# Antibody loops against a HicB family antitoxin

The target was the type II toxin-antitoxin system HicB family antitoxin from Bacteroidales, possibly just one domain of it.

Target sequence: MDRASKNVHFEGKWEGANKQVEVKLSLIIFEDSGSQVVYCPALDVYGYGVTEKEALDSFKVCLGEFLKYTLNKGTLHSEMAKMGWTIRKKKFTPPLFSKLLKINEDFSDIFNNHNFKKIDQNINIPILA

Starting antibody Fv, numbered sequentially along each chain: VH: EVQLQQSGAELVKPGASVKLSCTASGFKTHAYFIHWVKQRPEQGLEWIGRILMGLKIARYDPKFQGKATITADTSSNSAYLQVSSLTSEDTAVYYCARSLHPFGPFDYWGQGTSVTVSS VL: DIQMTQTTSSLSASLGDRVTISCRASQDISDATNWYQQKPDGTVKLLIYYTKHLQSGVPSRFSGSGSGTDYSLTISNLEQEDVATYFCQQSDYRRATFGGGTKLEIK

The predicted pose of the binder on its target:
Amino acid sequence: MDRASKNVHFEGKWEGANKQVEVKLSLIIFEDSGSQVVYCPALDVYGYGVTEKEALDSFKVCLGEFLKYTLNKGTLHSEMAKMGWTIRKKKFTPPLFSKLLKINEDFSDIFNNHNFKKIDQNINIPILA
Amino acid sequence: EVQLQQSGAELVKPGASVKLSCTASGFKTHAYFIHWVKQRPEQGLEWIGRILMGLKIARYDPKFQGKATITADTSSNSAYLQVSSLTSEDTAVYYCARSLHPFGPFDYWGQGTSVTVSS
Amino acid sequence: DIQMTQTTSSLSASLGDRVTISCRASQDISDATNWYQQKPDGTVKLLIYYTKHLQSGVPSRFSGSGSGTDYSLTISNLEQEDVATYFCQQSDYRRATFGGGTKLEIK
Repeated sequence: MDRASKNVHFEGKWEGANKQVEVKLSLIIFEDSGSQVVYCPALDVYGYGVTEKEALDSFKVCLGEFLKYTLNKGTLHSEMAKMGWTIRKKKFTPPLFSKLLKINEDFSDIFNNHNFKKIDQNINIPILA
Repeated sequence: EVQLQQSGAELVKPGASVKLSCTASGFKTHAYFIHWVKQRPEQGLEWIGRILMGLKIARYDPKFQGKATITADTSSNSAYLQVSSLTSEDTAVYYCARSLHPFGPFDYWGQGTSVTVSS
Repeated sequence: DIQMTQTTSSLSASLGDRVTISCRASQDISDATNWYQQKPDGTVKLLIYYTKHLQSGVPSRFSGSGSGTDYSLTISNLEQEDVATYFCQQSDYRRATFGGGTKLEIK
């Protein structure tokens, strides 16, 4: 069966930003107490639902809210840096899993204590003008 | 308009349990964490724990493990805090607050719920 | 565990004064310090997030600064409505931790 790896992107237009950087990020999918959970450790964003598709749809909404909020507050880059990103003029480099296991307790708990699968998704991150 | 509306004041006896509610409106609730914060009279603020709306499992400060239970009901956009085995130490105002980040900032707060534990 | 310390528990100042409230973290929190105002009626609102960013609707006489372990909230041109207790809070990924609060009164 072809489970297509769909792009997850910020679909809204945010005032003052017309450009985006596409970054491939790992999403972790696991079951917790009868719910499907989609988690992006690099951005610390969750989605959930009864089914995997519902959880992915929820994740897209949560990602959009995170990006919109942090862009409007001017904190996106500082949030990403705290999550272990390296941000340079030309490149946004997400943290390695090994770094995330050290600095992110929620990810470490999921990694060590849950059965999960991993998918990679392209995520569009808006750039401040 | 973002609002967190909390349930009314409680007067309860020692040894009982209380369940407080926090109903959210004006935002996409499943994207946010709802936190619970305790403030005893003339004291500071203590973080109890958090839940992402729709998840079944919450995260707690170790001090409240076994004492507090946080749940959510996405159909009513509500989060709940249950405090069990009440003692005078549980007399406090309990706030709910939201965040996008797991530990803050808490950009909107409920009005607080006063709980008084007396014999 | 990270501890947030506000050494001044109570502060008295005059209208129009410039007041600074300090907060120290037990370790480097990478500017993840937020400031809250609790009015006497118990209402709590966010003033400053991530050290220096002003929350929407908060008067510009409020400002924040700091880095590493040392952070502060400054209120310029103090007004009667600023009577409140002020809490710092760290939002590092480990836990949410509040300072003990600084109660501000006007004399």

Every structure and binding effect here came from prediction, so these are presumably sensible estimates, and none was measured.

## Around the heavy-chain loops

Round 1 made heavy-chain M53Y, and computed binding stayed about level. Neither methionine nor tyrosine touched the target steadily, so the position seemed to matter little despite some shifts in contacts elsewhere. The starting design remained the parent, the best design so far.

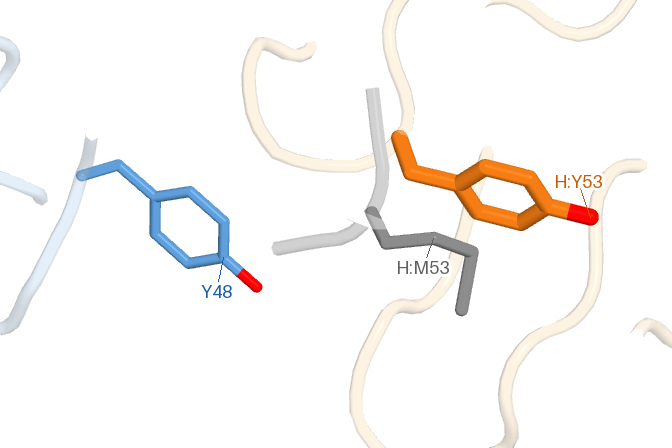
Heavy-chain M53Y near target Tyr48, with the old side chain gray, the new one orange and target residues blue. Only one of the repeated predictions is pictured each time, with dashes for its possible hydrogen bonds; the text follows the consensus of the predictions, so the two can differ.

Round 2 combined heavy-chain R50F + G54A with light-chain R94Y. Computed binding went down, and the changes were dropped. Arg50 had formed a salt bridge with target Asp106, Arg94 had rested against target Glu105, and Gly54 had only grazed target Tyr48. The variant could not be placed reliably, but removing positive charges beside acidic residues was a plausible cause.

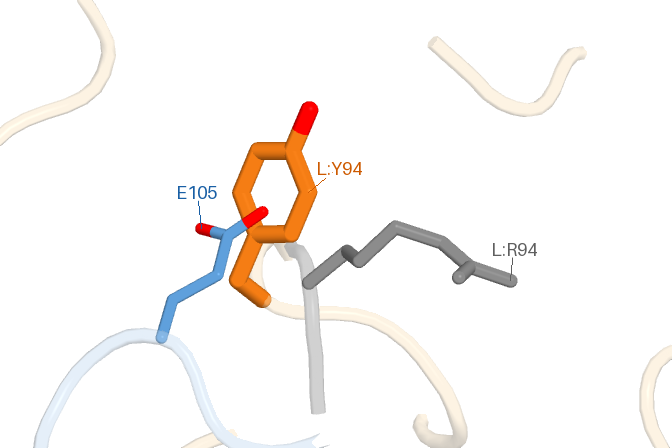
Light-chain R94Y, overlaid on the parent's pose, with target Glu105.

In round 3, heavy-chain L100I + D107N was predicted to be damaging and was set aside. Both original residues had leaned on target Tyr69, with Asp107 also hydrogen-bonding to it. With no dependable model of the new complex, I can't say whether the altered branching or the lost charge mattered more.

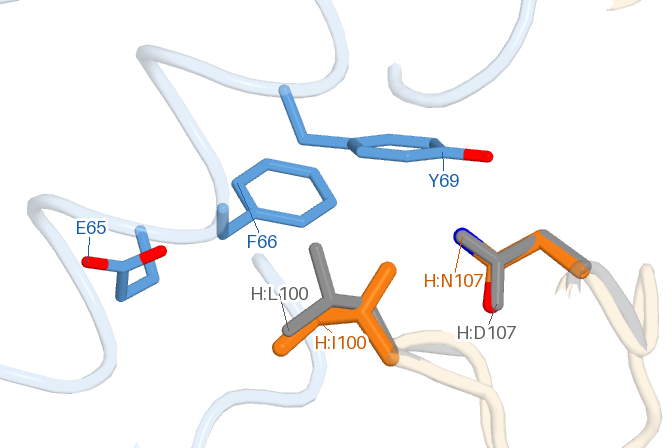
Heavy-chain L100I + D107N on the parent's pose, with target Glu65, Phe66 and Tyr69.

Heavy-chain D107N returned in round 4 with light-chain D31L + Y49F, and computed binding fell, leaving the parent in place. Asp31 had made no lasting contact. Tyr49, a framework residue, had packed against target Lys73 and Thr75 and hydrogen-bonded to the Lys73 backbone. Phenylalanine lacks the hydroxyl for that bond, though the pose was uncertain and D107N remained a suspect.

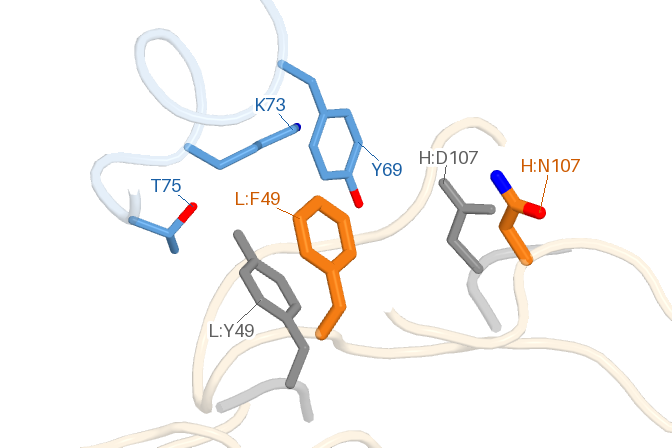
Light-chain Y49F and heavy-chain D107N, with target Tyr69, Lys73 and Thr75.

Round 5 tried heavy-chain H30F + M53L with light-chain H53K. The set was predicted to be damaging and was discarded. Heavy-chain His30 had sat against target Tyr48 and Val61, light-chain His53 against Thr75, and Met53 had no stable partner. No clear binding arrangement emerged, so the contacts did not explain the loss.

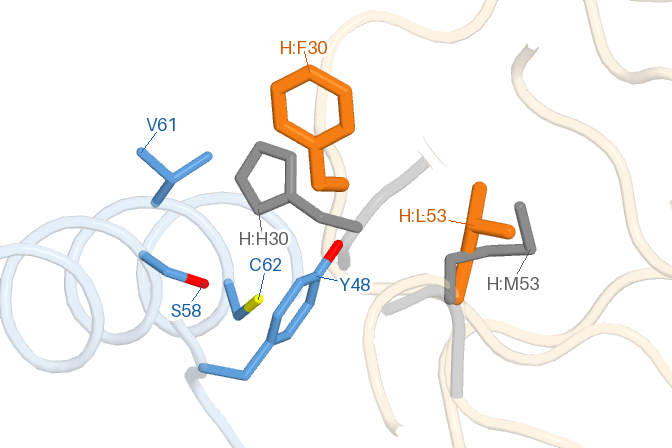
Heavy-chain H30F + M53L on the parent's pose, with target Tyr48, Ser58, Val61 and Cys62.

With heavy-chain A31V + K56D in round 6, computed binding declined, and the parent stayed. Ala31 had nestled against target Cys62 and Glu65, while Lys56 had no regular contact. The variant's position was unresolved. Valine may have crowded the helix, or the charge reversal may have suited this acidic surface poorly.

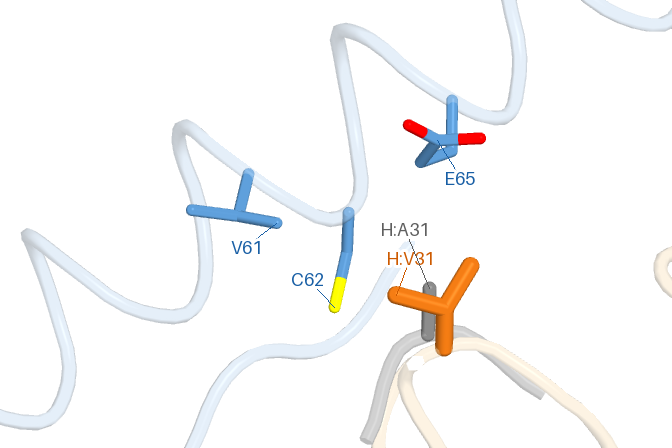
Heavy-chain A31V, with target Val61, Cys62 and Glu65.

## CDR-H2 and CDR-H1

Round 7 brought heavy-chain I57R, and computed binding went up. Isoleucine had just brushed target Asp32, whereas arginine formed salt bridges with Asp32 and Asp109. A long, positive side chain apparently reached carboxylates that a hydrocarbon could not use. Heavy-chain Tyr32 also gained packing and a hydrogen bond with target Glu65. This became the parent.

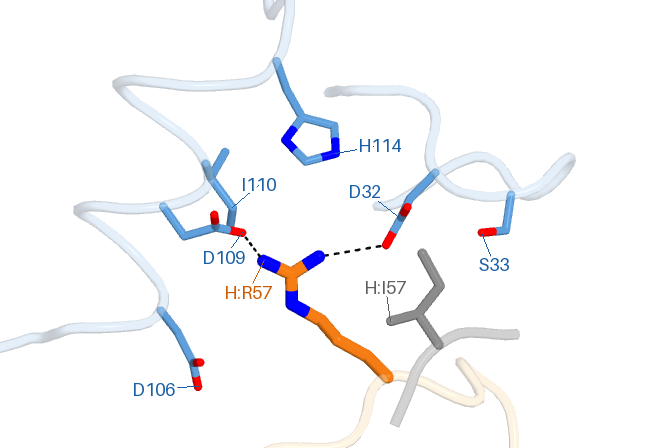
Heavy-chain I57R, with target residues including Asp32, Asp106 and Asp109.

Heavy-chain L55N, in round 8, was predicted to be damaging and was not kept. Leucine had lain against target Tyr46, and the asparagine variant found no convincing pose. A polar amide was probably a poor substitute for hydrocarbon on that aromatic surface.

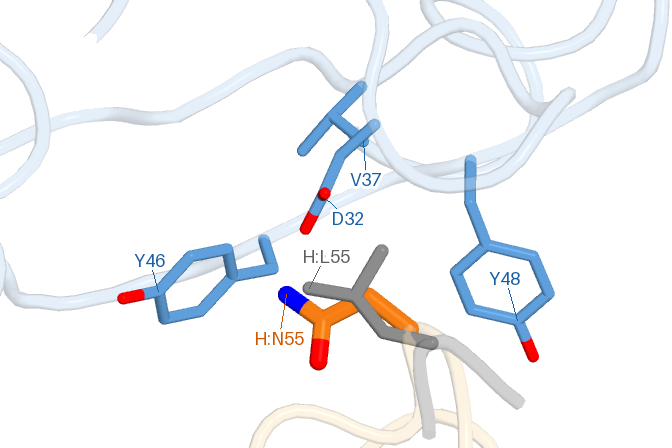
Heavy-chain L55N, with target Asp32, Val37, Tyr46 and Tyr48.

Round 9 tested heavy-chain Y32Q. Computed binding dropped, so tyrosine stayed. It had both hydrogen-bonded to target Glu65 and packed against it. Glutamine can also donate a hydrogen bond, which suggested that the ring's shape or reach mattered, although the variant could not be positioned with confidence.

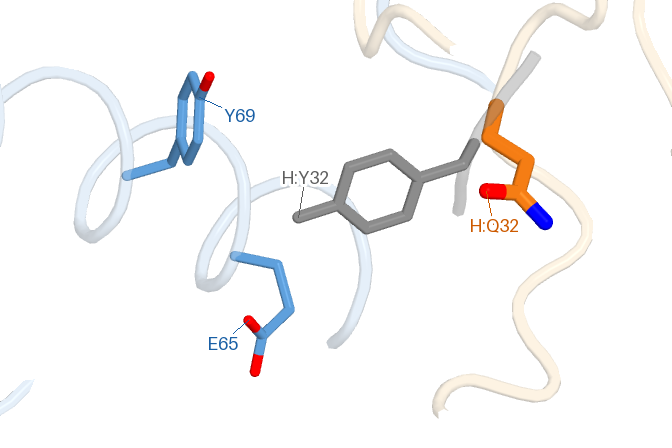
Heavy-chain Y32Q, with target Glu65 and Tyr69.

## CDR-H3 and the neighbouring loops

In round 10, heavy-chain R59S + P105E with light-chain Y93I was predicted to be advantageous and gave a new parent. Pro105 had made no consistent contact. Glutamate there hydrogen-bonded to target Tyr69 and formed a salt bridge with Lys73, despite lying near the like-charged Glu79. Ser59 gave up the arginine's salt bridge to target Asp106, and Ile93 lost a faint contact with target Ile103.

Elsewhere, light-chain Arg94 engaged target Asp44 and Asn104, and heavy-chain Phe103 met Lys82. The new glutamate was an appealing explanation, but the gain belonged to the whole set.

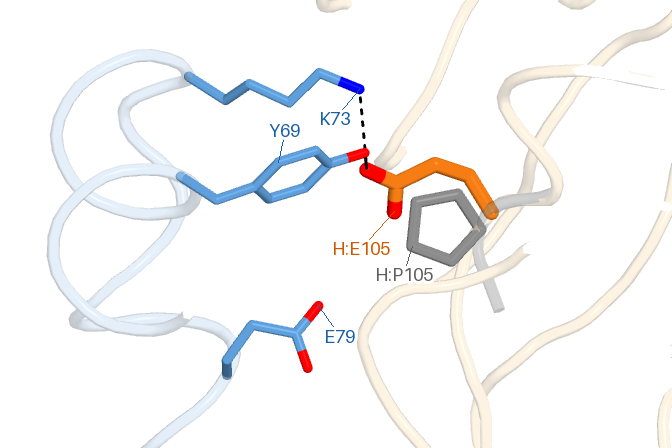
Heavy-chain P105E, with target Tyr69, Lys73 and Glu79.

Round 11 paired heavy-chain L55I + E105Y. Computed binding went down sharply, and both were rejected. Leu55 had packed on target Tyr46, while the glutamate had held target Tyr69 and Lys73. Tyrosine could not preserve that salt bridge, but without a trustworthy pose, isoleucine could not be cleared either.

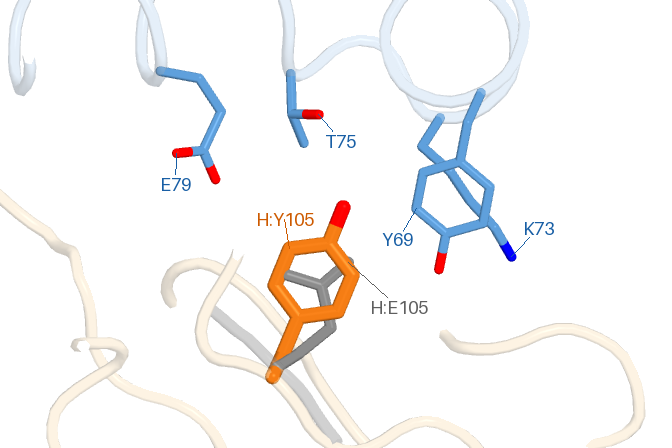
Heavy-chain E105Y, with target Tyr69, Lys73, Thr75 and Glu79.

Heavy-chain Y32D + L55T followed in round 12 and was predicted to be damaging, so the parent stood. Thr55 kept the contact with target Tyr46 and added Val37. Asp32, however, lost the tyrosine's hold on target Glu65, and heavy-chain Leu100 lost its packing on Glu65 and Phe66. Together with round 9, this pointed toward the missing tyrosine, perhaps compounded by placing one acid near another.

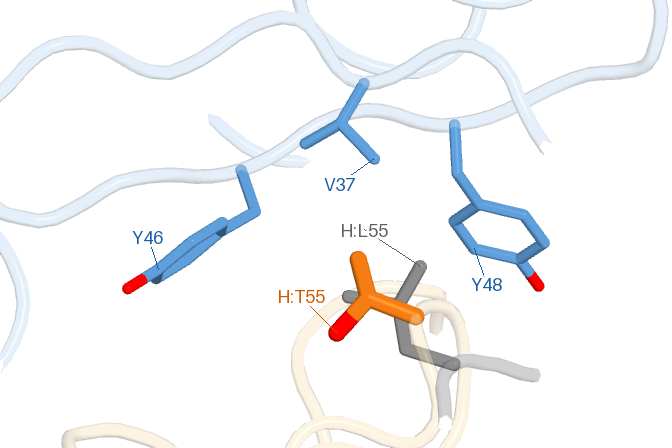
Heavy-chain L55T, with target Val37, Tyr46 and Tyr48.

For round 13, heavy-chain L100R + E105Q, computed binding fell steeply and neither change survived. Leu100 had packed against target Glu65, Phe66 and Tyr69. Arginine put a charge into that largely aromatic patch, while glutamine removed the charge that had paired with target Lys73. Either could have hurt, and the modelled placement was too uncertain to separate them.

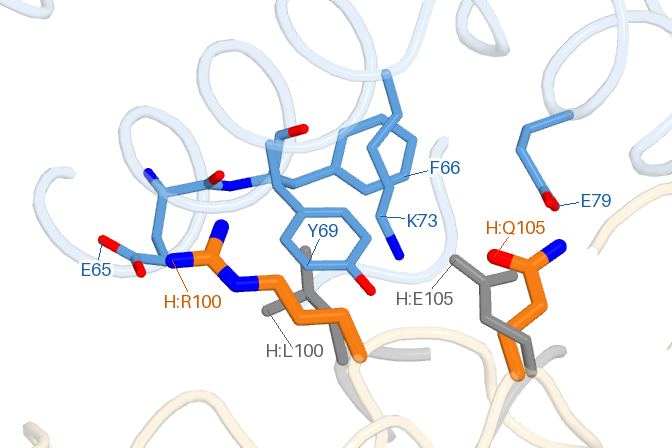
Heavy-chain L100R + E105Q on the parent's pose, with target Glu65, Phe66, Tyr69, Lys73 and Glu79.

Round 14 made heavy-chain L55V alone, which was predicted to be advantageous and was carried forward. Where leucine had touched target Tyr46, valine packed against Val37, Tyr46 and Tyr48. A compact, nonpolar side chain seemed to fit these strands best. That agreed with the asparagine result, while isoleucine and threonine had never been tested alone.

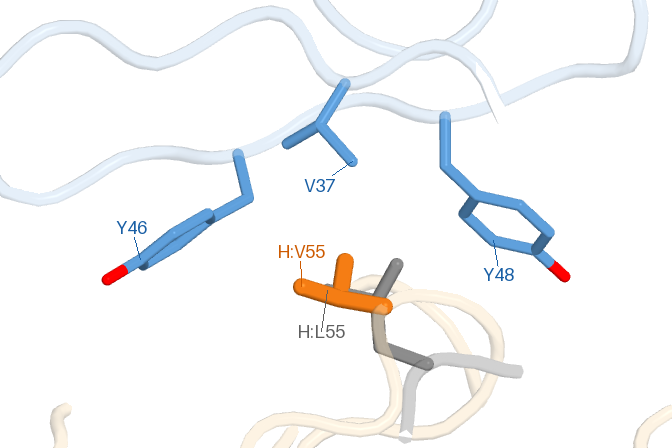
Heavy-chain L55V, with target Val37, Tyr46 and Tyr48.

Round 15 introduced heavy-chain A31N + S59R + H101L. Computed binding decreased, and the valine design remained the parent. Asn31 stayed against target Cys62 and hydrogen-bonded to Glu65, and Arg59 replaced a hydrogen bond to target Asp106 with salt bridges to Glu105 and Asp106.

But Leu101 scarcely reached target Phe66, whereas histidine had packed against Phe66, Glu79 and Met83. Heavy-chain Lys28 and Tyr32 also lost their hold on Glu65. Those losses apparently outweighed the attractive new bonds.

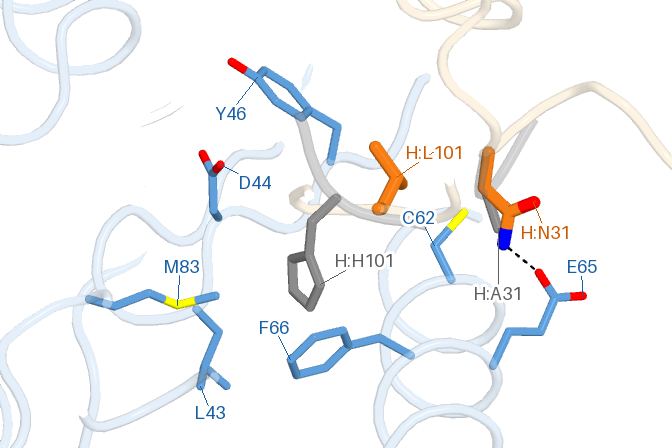
Heavy-chain H101L + A31N, with target residues including Cys62, Glu65, Phe66 and Met83.

## CDR-L2 and the heavy-chain centre

In round 16, light-chain H53K + Q55E raised computed binding and became the parent. His53 had been only in slight contact with target Lys73. Lysine hydrogen-bonded to the Gly74 backbone and packed on Thr75. At position 55, a hydrogen bond to target Lys73 became a salt bridge. Both changes plausibly complemented this end of the helix. H53K had also appeared in round 5, a reminder that a set's outcome need not apply to each member.

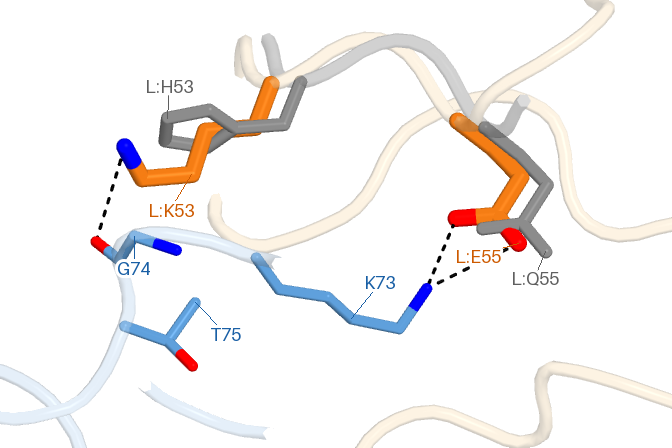
Light-chain H53K + Q55E, with target Lys73, Gly74 and Thr75.

Round 17 combined heavy-chain F33Y + L100F + P102K, and the set was predicted to be advantageous and was kept. Pro102 had simply rested on target Asp44. Lysine formed salt bridges with Asp44 and Asp106 and a hydrogen bond with Asn104. Phe100 extended the leucine's packing on target Phe66 and Tyr69 to Glu65, while position 33 remained marginal.

Heavy-chain Arg57 gained a salt bridge to Asp106 as Arg50 lost its own, and Lys28 lost its bridge to Glu65. Better charge pairing and aromatic packing were both plausible contributors, though neither was isolated.

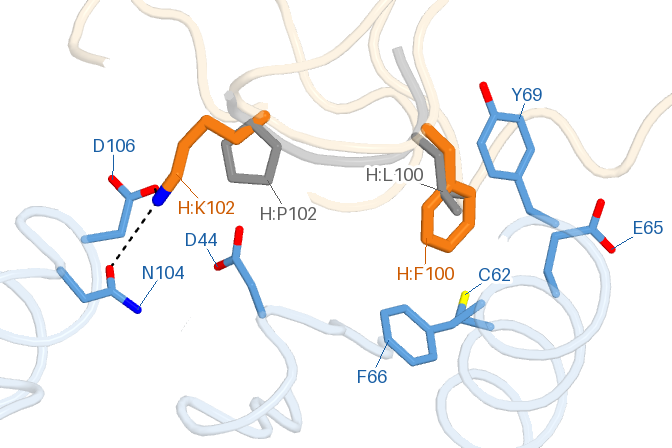
Heavy-chain L100F + P102K, with target residues including Asp44, Phe66, Tyr69, Asn104 and Asp106.

## What the target wants from a binder

The round 17 design was the best overall, with a confidently modelled interface and computed binding far above the start. It carried heavy-chain F33Y + L55V + I57R + R59S + L100F + P102K + P105E and light-chain H53K + Q55E + Y93I.

Final sequence: VH: EVQLQQSGAELVKPGASVKLSCTASGFKTHAYYIHWVKQRPEQGLEWIGRILMGVKRASYDPKFQGKATITADTSSNSAYLQVSSLTSEDTAVYYCARSFHKFGEFDYWGQGTSVTVSS VL: DIQMTQTTSSLSASLGDRVTISCRASQDISDATNWYQQKPDGTVKLLIYYTKKLESGVPSRFSGSGSGTDYSLTISNLEQEDVATYFCQQSDIRRATFGGGTKLEIK

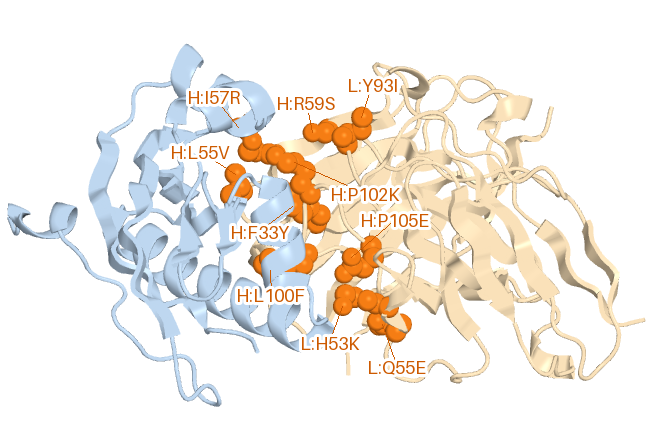
The final complex, with the target pale blue, the binder pale orange and side chains that differ from the start as orange spheres.

The predictions favored long, positive side chains facing the target's Asp32, Asp44, Asp106 and Asp109, supplied by heavy-chain Arg57 and Lys102. Light-chain Arg94 paired with target Glu105. Around target Lys73 they favored acids: light-chain Glu55 and heavy-chain Asp107 formed the final salt bridges, and heavy-chain Glu105 hydrogen-bonded to nearby Tyr69.

Against the target helix bearing Glu65, Phe66 and Tyr69, the preferred design had rings at heavy-chain Tyr32, Phe100 and His101, with a small Ala31 beside Cys62. The strand surface of Val37 and Tyr46 favored a compact, nonpolar valine at heavy-chain 55. Light-chain Tyr49, Tyr50 and Lys53 covered the stretch from target Lys73 to Glu79. The clearest gains in computed binding to assign were heavy-chain I57R and L55V, because each was tested alone.

The predictions argued against asparagine at heavy-chain 55 and against trading heavy-chain Tyr32 for glutamine or aspartate. More tentatively, since these changes came in sets, they discouraged removing the acids at heavy-chain 105 and 107, enlarging Ala31, replacing His101 or putting a charge at position 100. They also cautioned against gaining a salt bridge at the cost of established packing.